Q: The target is a phosphopantetheine attachment site from Micromonospora, with this sequence: MNEALGTAPTPQDPPALESRIGAIWRDVLGVRDDSPPDATFLELQGQSISAVRIAGRIEEELGIEVDAAVLFEDPDLPTFIDLVMRRARSGQ

The starting binder is this nanobody: EVQLVESGGGVVQPGGSLRLSCAASGFTFSNRYLYWYRQAAGIERELIAAIKRLGLTYYVDSVKGRFTISRDNSENTMYLQMNSLRAEDTGLYYCATDKGAGGRGPPEYWGQGTLVTVSS

This is the structural model for those sequences.
């Protein structure tokens, strides 16, 4: 039963997708462990290029199309994850 | 070595069009995000358009609907078609790309720029 042992969550699994979205956000925006958990895209000094990189990596790694412009509505990470996850459900 | 060379800048009247080119060498062109930046006098460079490696595009609001970014991976060339040009589009236009598959902060590689002047 090797599938039951050591199996990591797949990218399609909602908690695994959410975790991966968060990792991309943190990597592109340079979030550290001591960053406020409710910091918004612009509070983390997000720029146009940051939005392009976040959206691009989500599309390429997870297959979820994200309009980079939504990041300029200045979401925090939970809000952004929710938007992406809603897009994933509707784009299936 | 990575090289990016812009061309196609010039002087044009308001309402006119120009097409900029960015010839690239020294890296795997097809797997890179590519950017156009603009620098007006006294202002920092601003990202105005991007094209991701799968071909999806991004534009800032001030150029959306007027400018079109594209890429030709077979010619290692990126383009910017600029229509309905305005005086505020005057500036030095740079193409740029990241080191490797991405990064933080500004792009690592830049061209020398090509000047666009929109004047009546």
């Amino acid at each position: 039963m090797n599938e039951a042992l050591g199996t990591a969550p797949t990218p399609q699994d909602p908690p695994a997708l959410e975790s991966r979205i968060g990792a991309i956000w943190r990597d592109v925006l340079g979030v550290r462990d001591d960053s406020p958990p409710d910091a918004t895209f612009l509070e983390l000094q997000g720029q146009s290029i940051s939005a392009v990189r976040i959206a691009g990596r989500i599309e390429e790694e997870l297959g979820i199309e994200v309009d980079a412009a939504v990041l300029f509505e200045d979401p925090d990470l939970p809000t952004f994850i929710d938007l992406v996850m809603r897009r994933a459900r509707s784009g299936q | 070595e990575v090289q990016l060379v812009e061309s196609g800048g010039g002087v044009v009247q308001p309402g006119g069009s120009l097409r900029l080119s960015c010839a690239a060498s020294g890296f795997t062109f097809s797997n890179r995000y590519l950017y156009w930046y603009r620098q007006a006098a006294g202002i920092e460079r601003e990202l105005i358009a991007a094209i991701k490696r799968l071909g999806l595009t991004y534009y800032v609001d001030s150029v959306k609907g007027r400018f079109t970014i594209s890429r030709d991976n077979s010619e290692n060339t990126m383009y910017l078609q600029m229509n309905s040009l305005r005086a505020e589009d005057t500036g030095l236009y740079y193409c740029a790309t990241d080191k490797g598959a991405g990064g933080r902060g500004p792009p690592e590689y830049w061209g020398q720029g090509t000047l666009v002047t929109v004047s009546s």

Where do they meet?

A: On a largely helical surface of the target, where hydrophobic I49 and V52 and small A55, G56 and A68 lie alongside charged R53, R57, E59 and E60. The binder brings all three CDR loops and framework residue L47. Numbering is sequential along each chain, with no antibody scheme. Every structure and binding verdict here is a computed prediction, not a measurement.

Q: Binder Y58 in CDR2 rests against target S48, V52 and A68, and D98 in CDR3 forms a salt bridge with target R53. What is your verdict on Y58P/D98G: a help, a hindrance, or neither?

A: A major hindrance, by the prediction. No reliable bound arrangement emerges. Losing a ring and a charge pair could explain it, as could proline distorting the backbone, but the mutations cannot be judged separately.

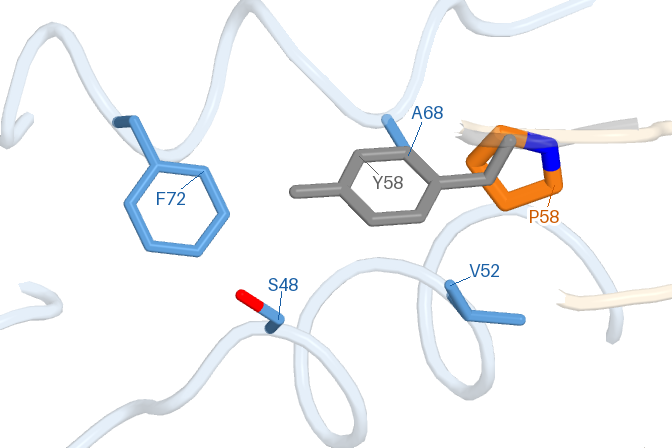
Y58P laid onto the starting pose, with the old side chain gray, the new one orange, and target S48, V52, A68 and F72 blue. Each close-up shows one of several predicted models, with close polar atoms joined by dashes; the text goes by what most predictions agree on, which may be fewer bonds.

Q: Binder Y35 in CDR1 touches target I49, and the binder's own R53, in CDR2, pairs with target E60. Does Y35W/R53Y weaken the interaction?

A: Yes, the predicted interaction is far weaker, and the binder's placement becomes uncertain. Tryptophan may crowd the interface, while tyrosine cannot replace arginine's charge.

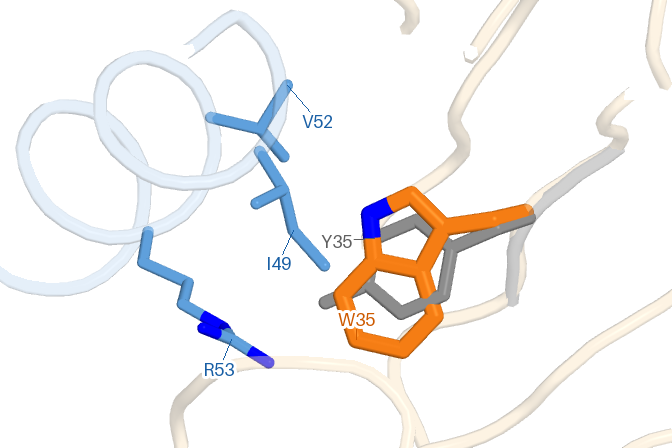
Y35W laid onto the starting pose, beside target I49, V52 and R53.

Q: Y58M changes only the ring lying against target S48, V52 and A68. Is it positive, negative, or null for affinity?

A: Negative, the prediction says. Of those partners, methionine keeps only V52. A flexible chain probably covers this patch less well than a broad, flat ring.

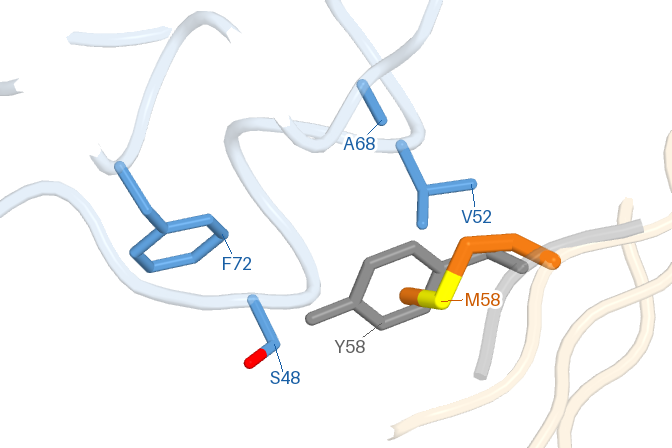
Y58M with target S48, V52, A68 and F72.

Q: Binder Y33 in CDR1 lies against target G56 and E60, hydrogen bonding to E60 and the backbone of G56 and R57. Which label fits Y33N: beneficial, detrimental, or neutral?

A: Strongly detrimental as modelled, with no dependable complex. Asparagine can form hydrogen bonds too, but it likely lacks the reach and packing surface of tyrosine.

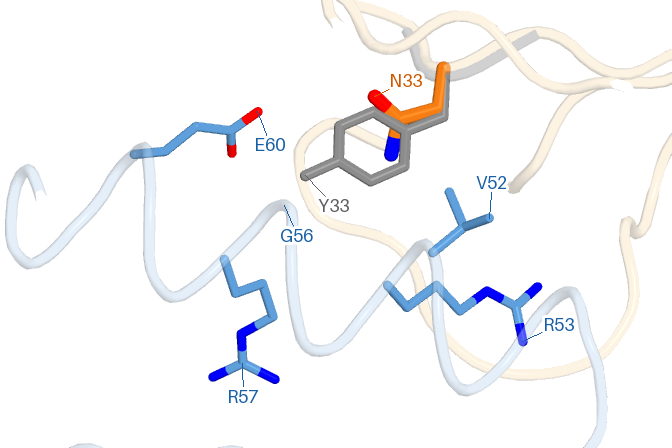
Y33N on the starting pose, with target V52, R53, G56, R57 and E60.

Q: CDR3 holds target R53 through the charge of D98 and the backbone of G103. Would D98N/G103S make binding worse or better?

A: Much worse, in the prediction, and no trustworthy contacts remain to inspect. Asparagine removes the charge, and serine may restrict a turn that glycine allows. Either could loosen the hold on that arginine.

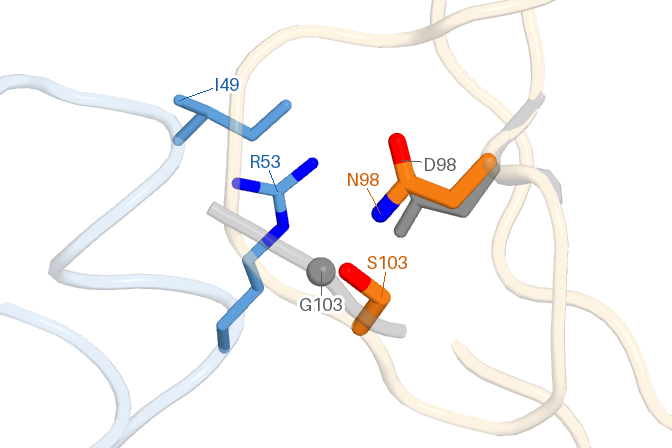
D98N/G103S on the starting pose, near target I49 and R53.

Q: Binder K52 in CDR2 touches target V52 and G56 and forms a salt bridge with E59, while binder Y58 covers target S48, V52 and A68. How does K52L/Y58F alter recognition?

A: Predicted recognition improves, and this mutant becomes the running best. L52 touches target G56, and F58 sits against target V52, A55 and A68. The salt bridge goes, as does the bond from binder Y33 to the target G56 backbone. Less polar side chains may suit this mostly nonpolar patch enough to compensate, though neither mutation can take the credit alone.

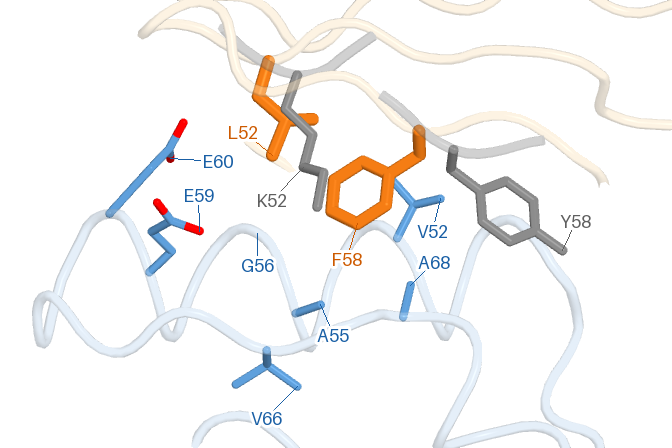
K52L/Y58F with target V52, A55, G56, E59 and A68.

Q: In that running best, binder A50 touches target V52, while R104 bonds to target D27 and leans on G30. Is A50W/R104V a help, a hindrance, or neither?

A: A large predicted hindrance, leaving no convincing fit. Tryptophan may be too big for alanine's space, and valine cannot reproduce arginine's long polar reach.

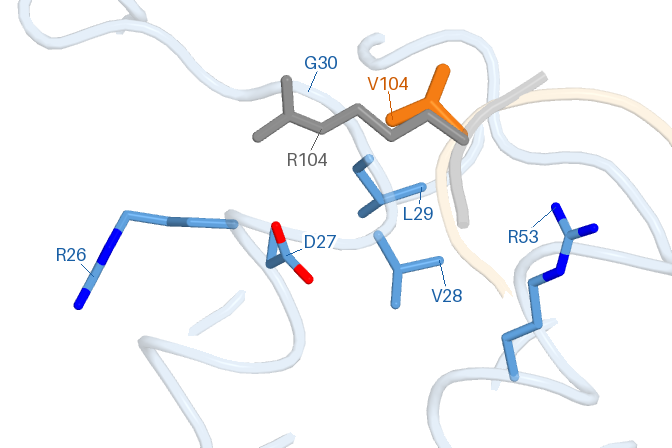
R104V with target D27, V28, L29, G30 and R53.

Q: Binder G102 in CDR3 only grazes target R53. Does G102L weaken the interaction?

A: No, the modelled interaction is essentially unaffected. Leucine reaches target R57, but the added contact brings no evident gain, and the mutation is not kept.

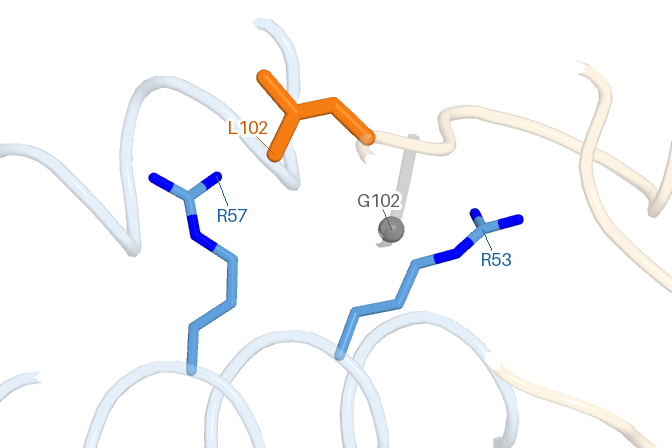
G102L beside target R53 and R57.

Q: In CDR2, L52 meets target G56 and L54 meets target E60. How do you rate L52H/L54A for affinity?

A: Strongly negative, as computed. Histidine stays against target G56 and adds a hydrogen bond to its backbone, but A54 makes no steady contact, and binder Y33 stops packing against target E60. The lost packing plausibly outweighs the new bond.

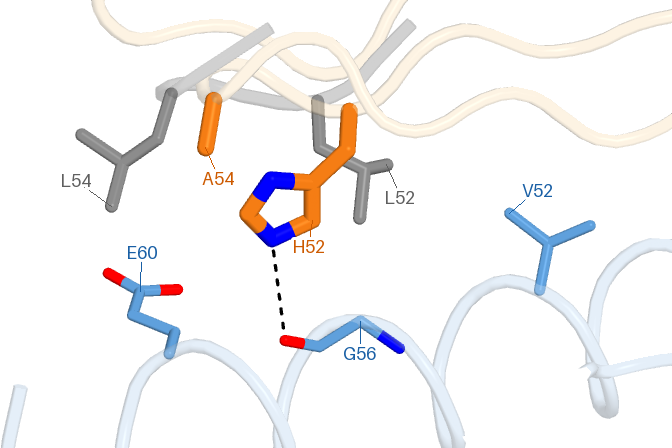
L52H/L54A with target V52, G56 and E60.

Q: Binder F58 covers target V52, A55 and A68, and the backbone of G105 in CDR3 bonds to target R53. Is F58V/G105L beneficial, detrimental, or neutral?

A: Highly detrimental in the model, which cannot place the binder with confidence. Valine is probably too short to replace the ring, and leucine may disturb the loop's shape.

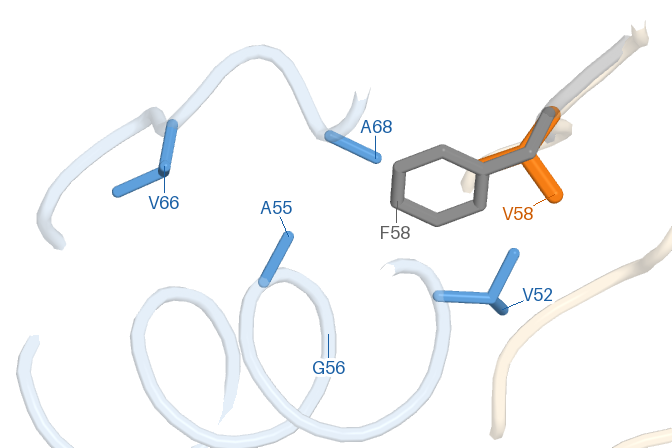
F58V laid onto the earlier pose, with target V52, A55, G56 and A68.

Q: Binder P107 in CDR3 rests on target I49. Would P107I make binding worse or better?

A: Neither, by the prediction, so proline stays. Isoleucine still meets target I49, but the binder shifts. Its Y33 gains packing with target R57, and its L54 a backbone bond to target E60. Meanwhile A50 loses target V52, G103 loses its bond to target R53, and R104 nears the like charge of target R57. Gains and losses appear to cancel.

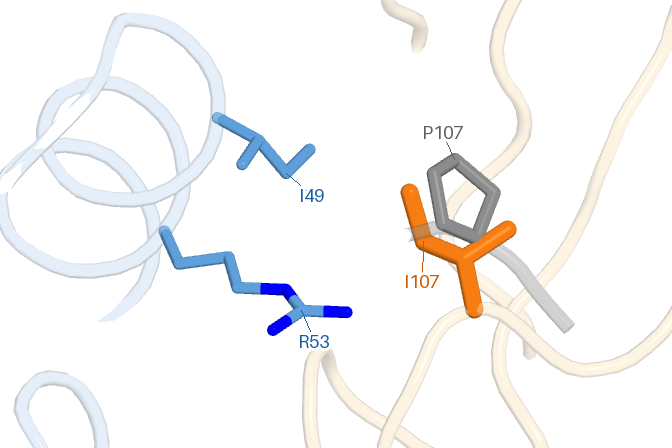
P107I beside target I49 and R53.

Q: Binder Y35 and P107 both contact target I49. How does Y35Q/P107S alter recognition?

A: Modelled recognition worsens. Q35 still touches target I49, but S107 only brushes I49 and R53, and binder R104 picks up target L29. Two polar replacements probably make a poorer cover for the target's isoleucine.

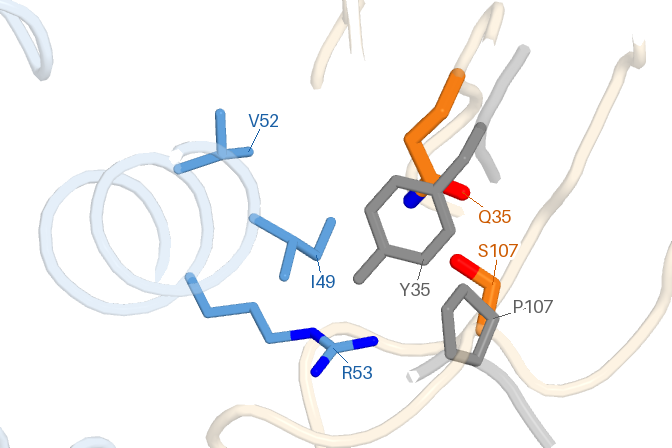
Y35Q/P107S with target I49, V52 and R53.

Q: Binder L52 lies against target G56. What is your verdict on L52T?

A: A predicted help, and T52 joins F58 in the running best. Threonine packs against target E60 and hydrogen bonds to it, and the backbone of binder L54 gains a bond to the same glutamate. A compact side chain with a hydroxyl seems to let CDR2 settle around that acid.

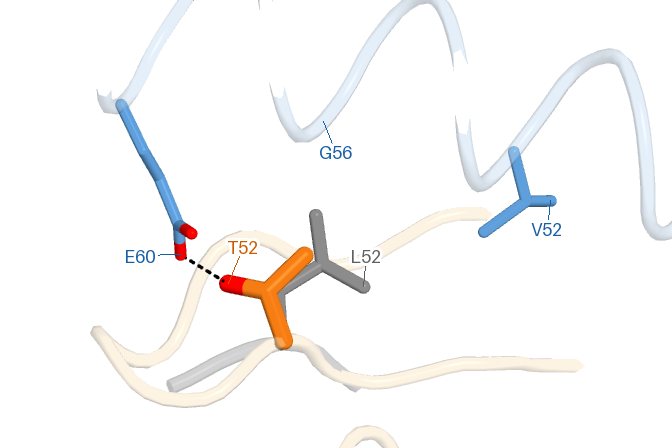
L52T with target V52, G56 and E60.

Q: Binder Y35 now touches target I49 and bonds to target R53, while F58 spans target V52, A55, G56 and A68. Does Y35E/F58H weaken the interaction?

A: Yes, it is predicted to weaken greatly, with no reliable docking. A likely cause is that both mutations put more polar groups against hydrophobic surface, one of them charged.

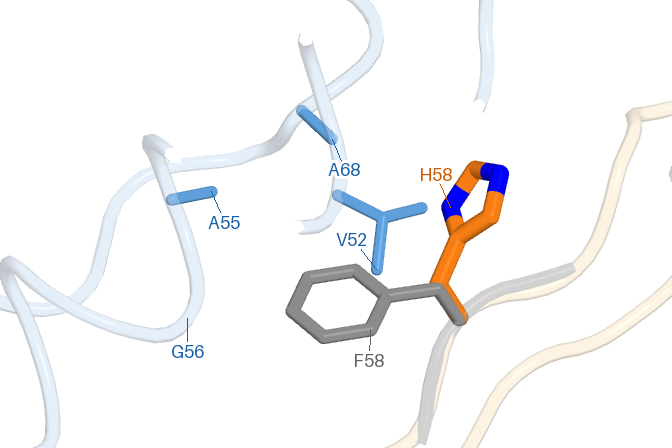
F58H on the earlier pose, with target V52, A55, G56 and A68.

Q: In this background, binder Y33 bonds to the target R57 backbone and both touches and bonds to E60. Is Y33N positive, negative, or null here?

A: Sharply negative for predicted affinity, again without a credible complex. The same result in two backgrounds suggests that the changes in CDR2 do not relieve the dependence on this tyrosine.

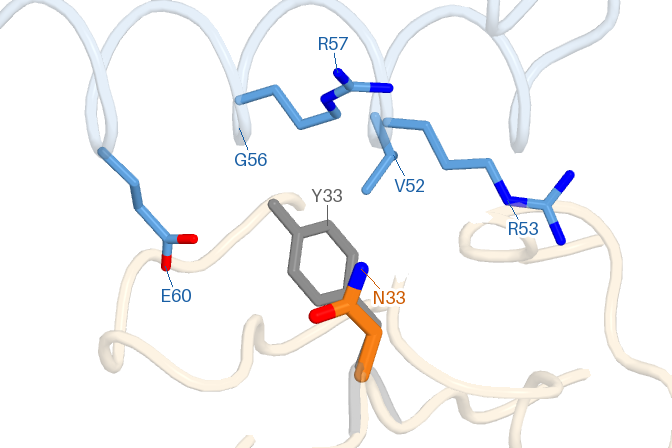
Y33N on the earlier pose, among target V52, R53, G56, R57 and E60.

Q: Binder L54 holds target E60 by packing and a backbone bond, and F58 covers target V52, A55, G56 and A68. Which label fits L54V/F58L?

A: Detrimental, as computed. V54 keeps the packing but not the bond, and L58 reaches only target V52. Binder Y33 gains target V52, while binder L56 loses target E59. The shrunken footprint at 58 echoes methionine, hinting that hydrophobicity alone is insufficient, although V54 may share the blame.

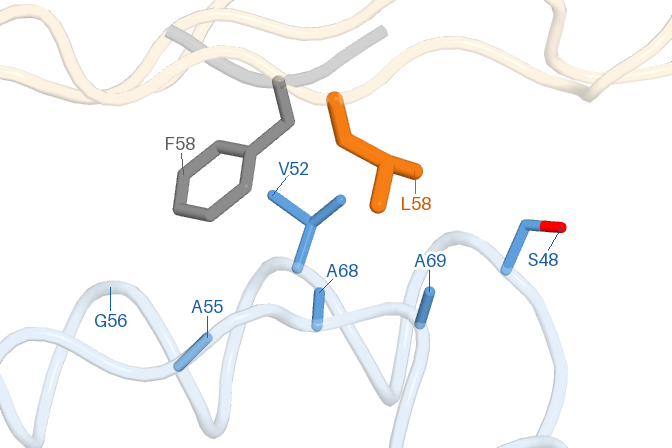
F58L with target S48, V52, A55, G56 and A68.

Q: Binder T52 bonds to target E60, and L56 in CDR2 lies against target E59 and E60. Would T52K/L56K make binding worse or better?

A: Worse, in the model. Both lysines form salt bridges with target E59; K56 also pairs with target E65, and K52 touches target G56. However, binder T52's hold on target E60 is gone, as is L54's, and Y33 loses its bond to the target R57 backbone. Added charge pairs apparently do not repay the loss of that close fit.

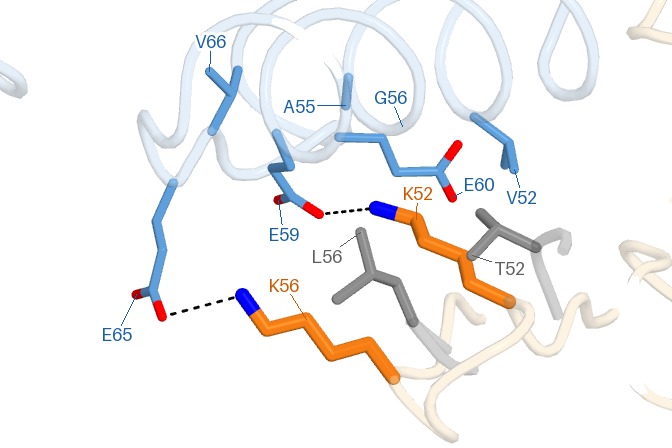
T52K/L56K with target G56, E59, E60 and E65.

Q: T52N alone replaces the threonine that packs against and bonds to target E60. How does it alter recognition?

A: Predicted recognition worsens greatly. Asparagine merely skims target G56, E59 and E60, and binder L54 loses its backbone bond to E60, though F58 gains target S48. Polarity alone seems inadequate here, and threonine's branched shape may matter.

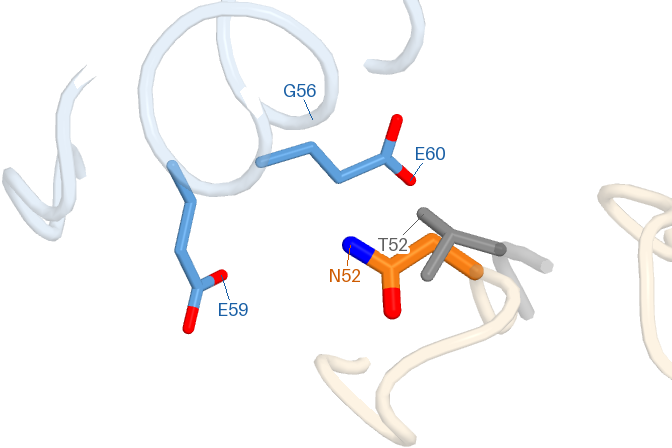
T52N beside target G56, E59 and E60.

Q: Binder Y35 touches target I49 and bonds to target R53, while L54 has its packing and backbone bond with target E60. Is Y35F/L54T a help, a hindrance, or neither?

A: A help, by the prediction, giving a new running best. F35 keeps target I49 without the hydrogen bond, and T54 bonds to target E59 instead of E60. Binder Y33, L56 and F58 gain target V52, E65 and S48 respectively, while T52 loses its bond to target E60 and R104 leaves target G30. The ring may be all that position 35 needs, and threonine may suit the acidic edge, but their contributions are not separated.

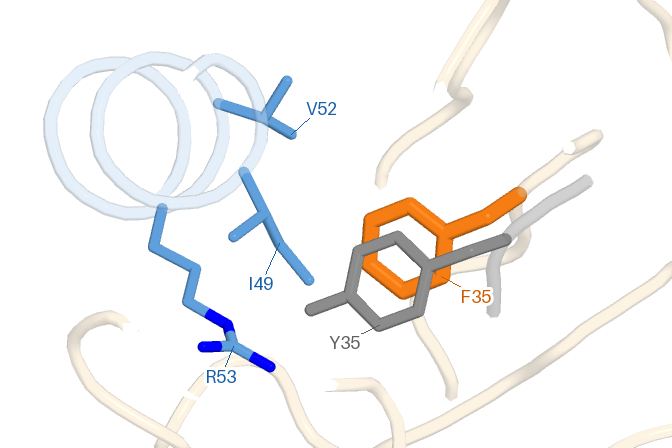
Y35F with target I49, V52 and R53.

Q: Which design ranks highest overall?

A: The one carrying Y35F/K52T/L54T/Y58F. It is predicted to bind far better than the start, with a confidently modelled interface. Its sequence is: EVQLVESGGGVVQPGGSLRLSCAASGFTFSNRYLFWYRQAAGIERELIAAITRTGLTFYVDSVKGRFTISRDNSENTMYLQMNSLRAEDTGLYYCATDKGAGGRGPPEYWGQGTLVTVSS

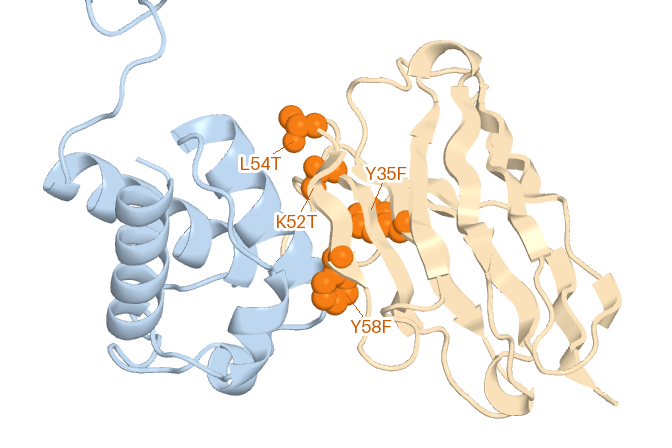
The whole final complex, with the target pale blue, the binder pale orange, and side chains that differ from the start as orange spheres.

Q: So what does this target want from a binder?

A: The predictions favor aromatic rings over its helical face. Binder position 33 suits tyrosine, which packs across target V52, G56 and E60 while bonding to E60 and the R57 backbone. Phenylalanine suits position 58, over target S48, V52 and A68, and position 35, where it joins binder L47 and P107 around target I49. Small A50 fits against target V52.

At the acidic edge, they favor threonine at binder position 52, although its hydrogen bond is absent from the best design and so may not explain the preference. That design meets target E59 with T54 and target E60 with the binder's R53. In CDR3, it surrounds target R53 with acidic D98 and the backbones of G102, G103 and G105, while R104 bonds to the target backbone at V28, L29 and L44.

The clearest things to avoid, from single mutations, are asparagine at binder position 33 or 52 and methionine at 58. Paired mutations argue less directly against polar replacements around target I49, bulk at binder positions 50 and 105, removing the charges of binder R53 or D98, and lysines at 52 and 56. Throughout the predictions, an extra contact or salt bridge is no guarantee of a better fit.